# Side-chain changes in a minibinder against Immunity protein 68

The surface that the binder covered on Immunity protein 68, from Bacillales, consisted of an exposed strand edge, rich in aromatic and acidic residues, and the face of a neighbouring helix. The effects on binding described here, like the structures, came from computation and not from measurement.

Target sequence: MMYIERWWGEYIGGTDDTYTLIDYFVNREFESDIPTEINVKNILQDFQLNNTREIKDLRQTKDIYYIIEKEFFQDIGCVINLLMDITAIILECQKNGKVHLTDLAGGIMDKNAVISLKVEKEEMAFLSGVLEDFIHNPLSYDLAEFCPEDDMREIAKACKEIITELNI

Starting binder, 85 residues: VKYLAKFIYYRDGDIKFRFRFEGADLDGVDVESTLDVIRPDGSVEEFSVRFHLDSEEEVRRLSGDIEIRQEYLLRAIEIARRRSR

The binder's first strand paired with the target's edge through backbone hydrogen bonds, from F7 to target Q74, Y9 to target F73 and R11 to target E71. Binder I8 and I66 rested on target I68, while binder Y10, Q70 and L74 surrounded target F72. Binder R69 formed a salt bridge with target D23.

All changes were made in the binder. Each mutant was compared with the parent sequence, meaning the best design at that point.

## 1. Y3F, L4F and R69Q

Predicted binding after Y3F, L4F and R69Q was greatly reduced, and no reliable complex was obtained. In the binder's N-terminal loop, Y3 had made no lasting contact and L4 had only grazed target Y19 and A105. Glutamine at position 69, in the second helix, removed the charge that had paired with target D23. This was a plausible cause, although the loop changes could also have contributed.

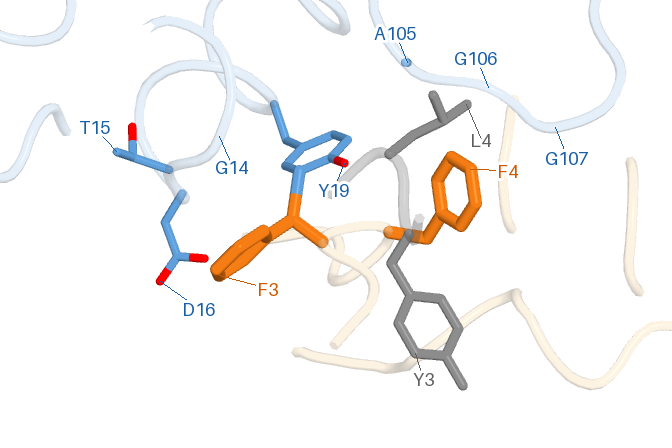
L4F and Y3F near target D16, Y19 and A105, with old side chains in gray, new ones in orange and target residues in blue. Only one of the repeated predictions is pictured each time, with dashes for its possible hydrogen bonds; a bond that most other predictions lack is treated as absent in the text.

## 2. V29P, S33T and V59Y

The V29P, S33T and V59Y mutant was predicted to bind less strongly. These positions, in a loop, the third strand and the first helix, had no persistent target contact before or after. Elsewhere, binder Y9 gained a hydrogen bond to target D75 and binder L73 met target F72, but binder F7 left target D16 and binder R11 stopped packing on target F73. Any effect was presumably indirect, through the binder's fold.

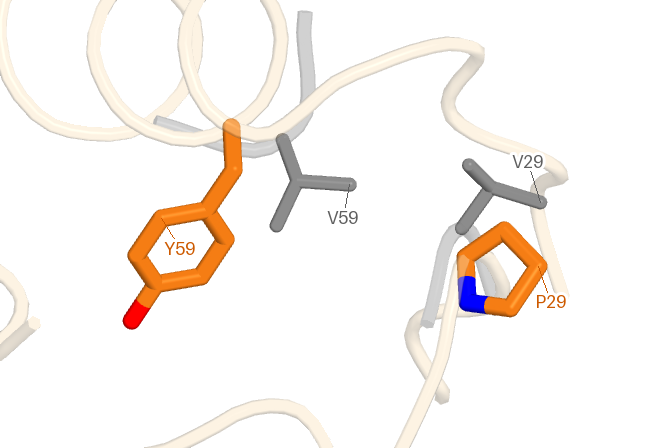
V29P and V59Y, with no target residue near enough to be drawn.

## 3. L4Q, K6R and K16Y

With L4Q, K6R and K16Y, the modelled interaction lost strength against the parent sequence. Binder K6, in the first strand, had held no stable contact, whereas arginine lay against target Y19 and formed a salt bridge with D23. Binder Y16, in the second strand, touched target F73 as lysine had, and Q4 skimmed target D16 instead of Y19 and A105. Binder Y9 again bonded to target D75, and R11 again lost its packing on target F73. The gains were apparently outweighed, though the contacts did not show clearly why.

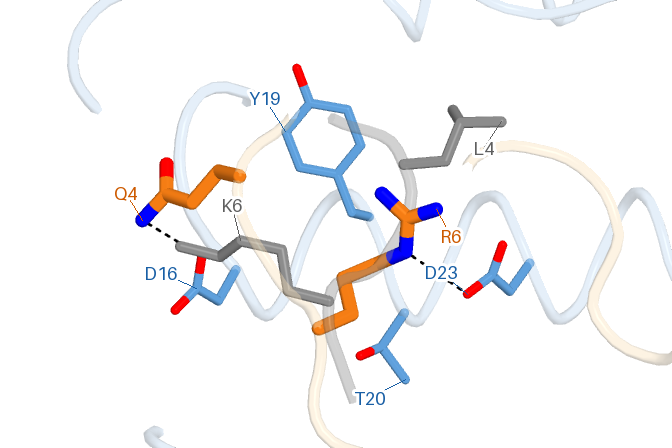
L4Q and K6R beside target D16, Y19, T20 and D23, with the old binder laid onto the new pose.

## 4. Y3D, K6F and I8V

Owing to Y3D, K6F and I8V, the predicted complex weakened sharply, and the binder could not be placed with confidence. Of the original residues, only I8 had consistently touched the target, at I68. The shorter valine may have loosened that hydrophobic contact, while the new aspartate added negative charge to a binder facing an acidic surface.

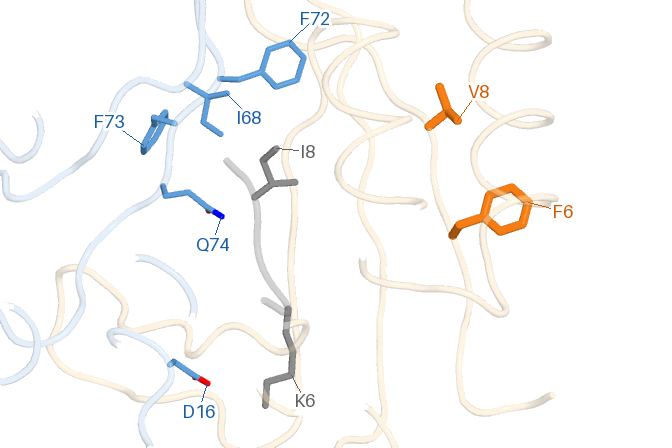
I8V and K6F laid onto the parent's pose, near target D16, I68, F72 and Q74.

## 5. K2R, L4M and Q70L

After K2R, L4M and Q70L, computed binding fell steeply, leaving no dependable pose. Binder K2 and L4 had contributed little contact, but Q70, in the second helix, had hydrogen-bonded to target E69 and leaned on F72. Leucine could not make that bond, and its branched shape may have fitted poorly.

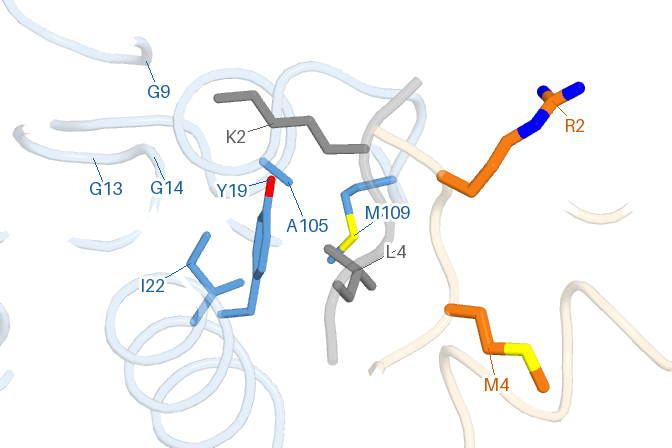
K2R and L4M laid onto the parent's pose, near target Y19, I22, A105 and M109.

## 6. A5S, K6R and Q70M

The A5S, K6R and Q70M mutant was expected to bind more strongly and became the parent sequence. Binder R6 again engaged target Y19 and D23, this time adding a hydrogen bond to the Y19 backbone. Binder M70 gave up glutamine's hydrogen bond and packed against target E69 and F72, so that bond was evidently dispensable. A flexible, unbranched hydrophobic chain probably suited the space beside the aromatic ring.

Binder S5 brushed target D16 as well as Y19, and the bond from binder Y9 to target D75 appeared again. No single change could be credited, particularly since K6R had also been present in mutant 3.

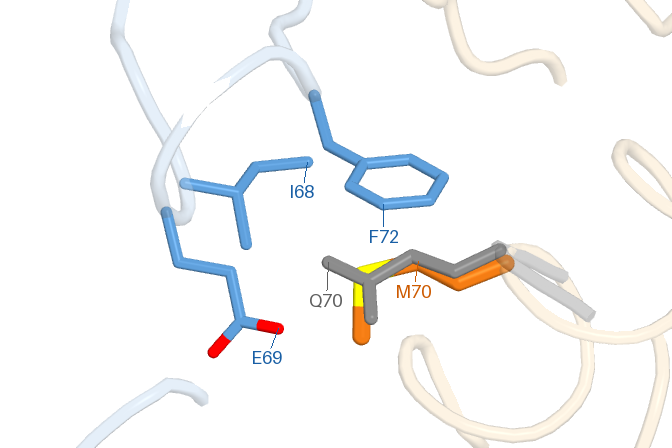
Q70M beside target I68, E69 and F72.

## 7. R6N, I66N and M70Y

The interaction predicted for R6N, I66N and M70Y was far weaker than that of the new parent, with no credible arrangement of the chains. Asparagine at binder position 6 lacked the charge and reach that arginine had brought to target D23 and Y19. The other changes replaced I66, which had lain against target D23 and I68, and put a rigid ring where methionine had fitted beside target E69 and F72.

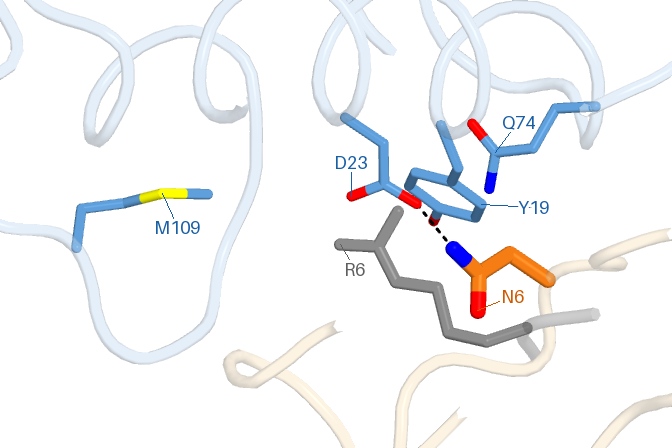
R6N near target Y19, D23, Q74 and M109.

## 8. S5H, F7N and L74W

S5H, F7N and L74W together weakened the modelled complex considerably. Binder N7 kept the backbone hydrogen bond to target Q74 but lost phenylalanine's packing on D16 and Q74. Binder H5 pressed on target D16, which serine had only skimmed, and W74 contacted target F72 as leucine had. Lost packing or crowding by the larger rings may have been responsible.

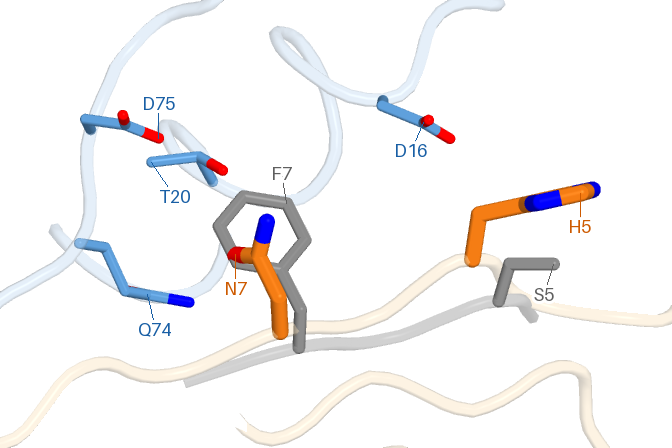
F7N and S5H near target D16, T20, Q74 and D75.

## 9. I8V, Y9H and M70E

Computed binding after I8V, Y9H and M70E was severely reduced, and the binder's placement was uncertain. Valine again shortened the side chain facing target I68. Histidine replaced the tyrosine that had covered target F73 and D75 and hydrogen-bonded to the latter. Glutamate at binder position 70 would have faced target E69, making charge repulsion a likely contributor.

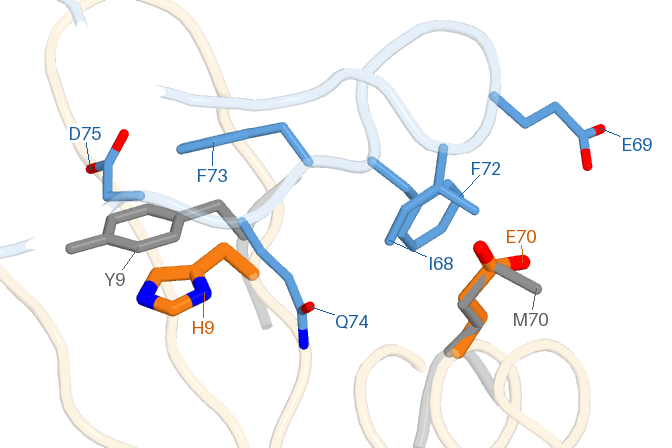
Y9H and M70E near target E69, F72, F73 and D75.

## 10. L4M, R11K and L73Q

The L4M, R11K and L73Q mutant was predicted to bind much less strongly and gave no trustworthy pose. In the parent, binder L4 had rested on target Y19 and I108, and binder L73 had lightly touched target F72. Binder R11 had paired with the backbone of target E71 and lain against F73. Lysine preserved the charge but lacked the flat guanidinium group that suits an aromatic neighbour, a possible cost.

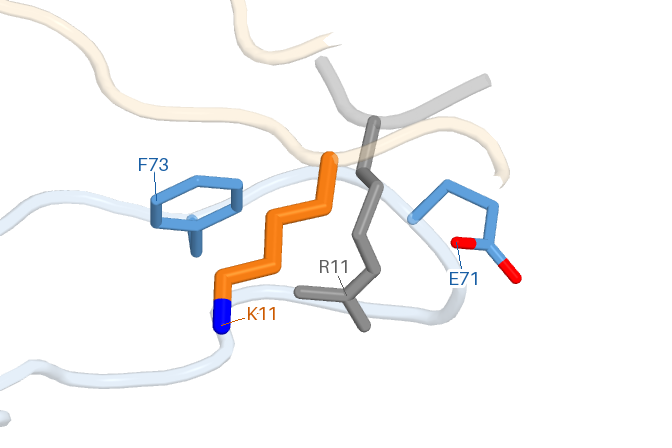
R11K laid onto the parent's pose, beside target E71 and F73.

## 11. F7L, I66Q and L73F

With F7L, I66Q and L73F, the computed interaction lost much of its strength, and no convincing complex emerged. The changes removed the ring that had covered target D16 and Q74, put a long polar residue beside target D23 and I68, and added bulk near target F72. Their effects could not be separated.

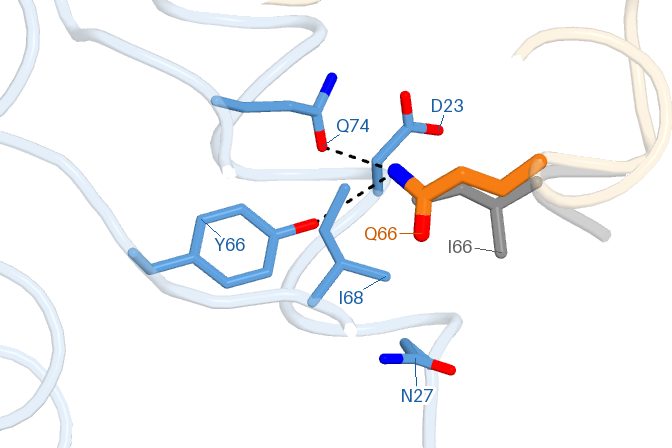
I66Q near target D23, N27, Y66, I68 and Q74.

## 12. S63I, G64V and I66S

Owing to S63I, G64V and I66S, the predicted complex strengthened, and this mutant became the parent sequence. At the end of the binder's first helix, V64 packed against target M109, which glycine had scarcely reached. Binder S66 exchanged isoleucine's contacts with target D23 and I68 for a hydrogen bond to N27, while binder M70 now also touched target I68.

Position 63 still made no lasting contact, and binder R6 no longer packed on target Y19. The new hydrophobic contacts and serine's hydrogen bond offered a reasonable joint explanation. Polarity alone did not appear sufficient at position 66, given the earlier asparagine and glutamine mutants.

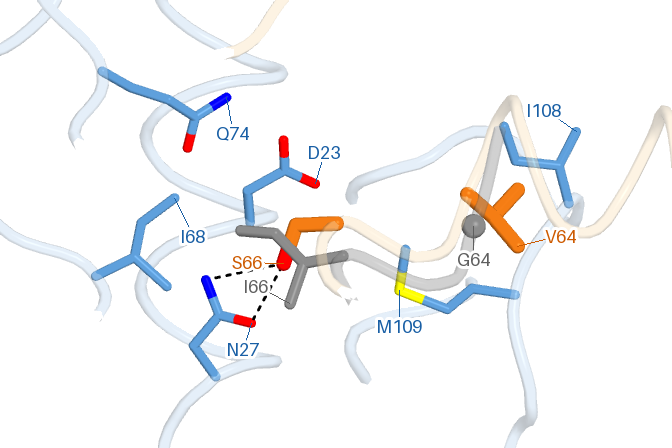
I66S and G64V near target D23, N27, I68 and M109.

## 13. Y3P, Y9G and Y72Q

Predicted binding after Y3P, Y9G and Y72Q dropped far below that of the new parent. Binder G9 retained the backbone pairing with target F73, but tyrosine's packing on F73 and D75 and its hydrogen bond to D75 disappeared. Binder positions 3 and 72 remained without steady contacts. New hydrogen bonds from binder S5 to target D16 and from R6 to the target Y19 backbone apparently did not compensate.

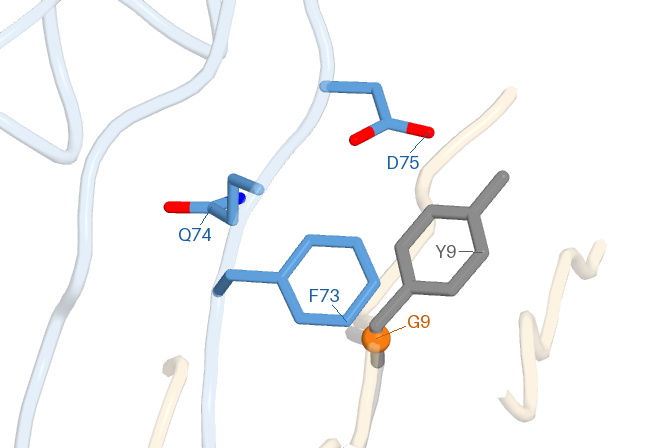
Y9G beside target F73, Q74 and D75.

## 14. R6W, F7T and M70K

The R6W, F7T and M70K mutant was expected to bind less strongly. Binder W6 lay on target Y19 but lost the salt bridge to D23. Binder T7 traded packing on target Q74 for an additional hydrogen bond to it, and K70 formed a salt bridge with target E69 but left I68.

Binder Y9 also lost its bond to target D75, and binder E57 and E67 approached the like-charged target D110 and E69, respectively. The new polar interactions seemed insufficient to offset these costs.

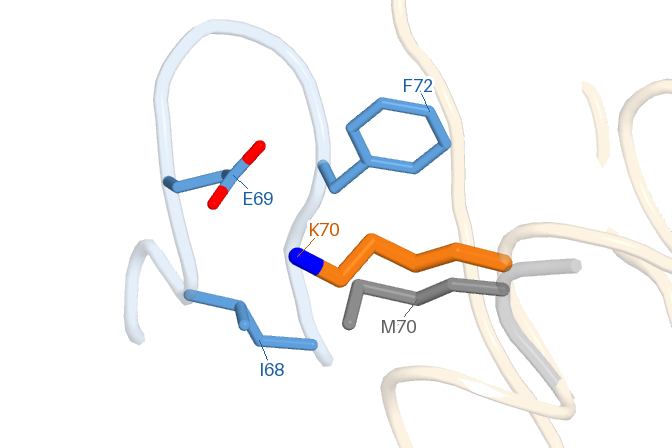
M70K beside target I68, E69 and F72.

## 15. V1M, Y9G and L73I

The modelled interaction of the V1M, Y9G and L73I mutant was weaker than the parent's. Glycine again left only the backbone pairing with target F73. Binder M1 reached target I108, binder I73 sat more closely on target F72 than leucine had, and binder R18 formed a salt bridge with target D75. These gains may explain why the loss was smaller than in mutant 13.

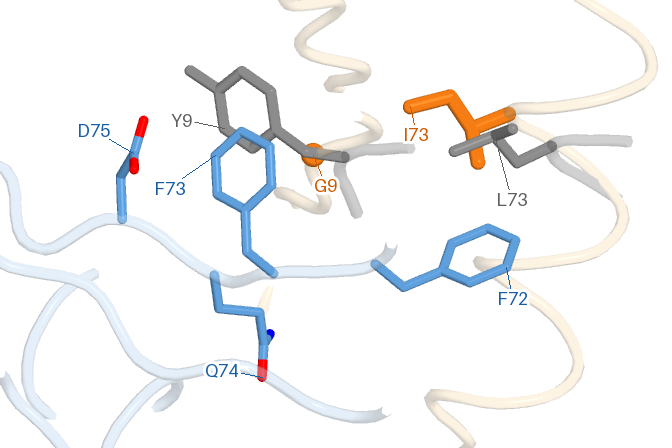
Y9G and L73I near target F72, F73, Q74 and D75.

## 16. S5T, F7S and Y10K

With S5T, F7S and Y10K, the predicted complex remained about as strong as before, and the parent was retained. Binder K10 packed on target E71 and F72 as tyrosine had. Binder S7 lost the backbone bond to target Q74 and most of its contact there. Meanwhile, binder T5 gained a backbone hydrogen bond to target D16, and R6 packed on target Y19 and bonded to T20 and the D16 backbone. Gains along the target helix may have balanced losses on the strand.

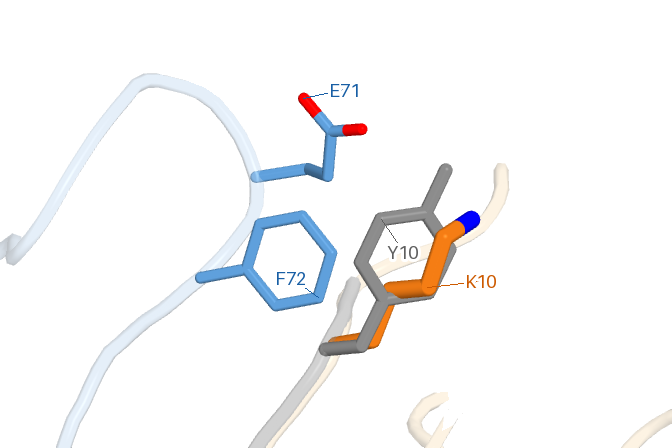
Y10K beside target E71 and F72.

## The final design and the target's preferences

The best design was mutant 12, carrying A5S, K6R, Q70M, S63I, G64V and I66S. It had a confidently modelled interface and was predicted to bind far better than the starting binder.

Final sequence: VKYLSRFIYYRDGDIKFRFRFEGADLDGVDVESTLDVIRPDGSVEEFSVRFHLDSEEEVRRLIVDSEIRMEYLLRAIEIARRRSR

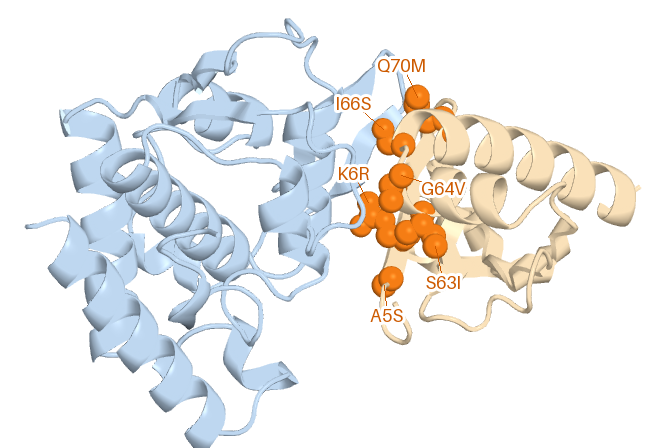
The final complex, with the target in pale blue, the binder in pale orange and side chains that differ from the start as orange spheres.

The predictions favored a binder strand paired with target E71, F73 and Q74 through positions 11, 9 and 7. They supported tyrosine at binder position 9, covering target F73 and bonding to D75, and isoleucine at 8, against target I68. Positions 7 and 10 accepted serine and lysine in one combination. Around the strand, the preferred binder had arginines at 6 and 69 for target D23, and flexible, hydrophobic M70 alongside L74 at target F72. A small hydroxyl side chain at 66 met target N27, and a compact hydrophobic one at 64 met target M109.

The predictions argued against removing tyrosine 9, shortening isoleucine 8, neutralizing those arginines or placing an acidic residue opposite target E69. Mutants that altered binder L4 also consistently scored below their parent, although it touched the target only modestly. Because every mutant combined several changes, these preferences remained inferences.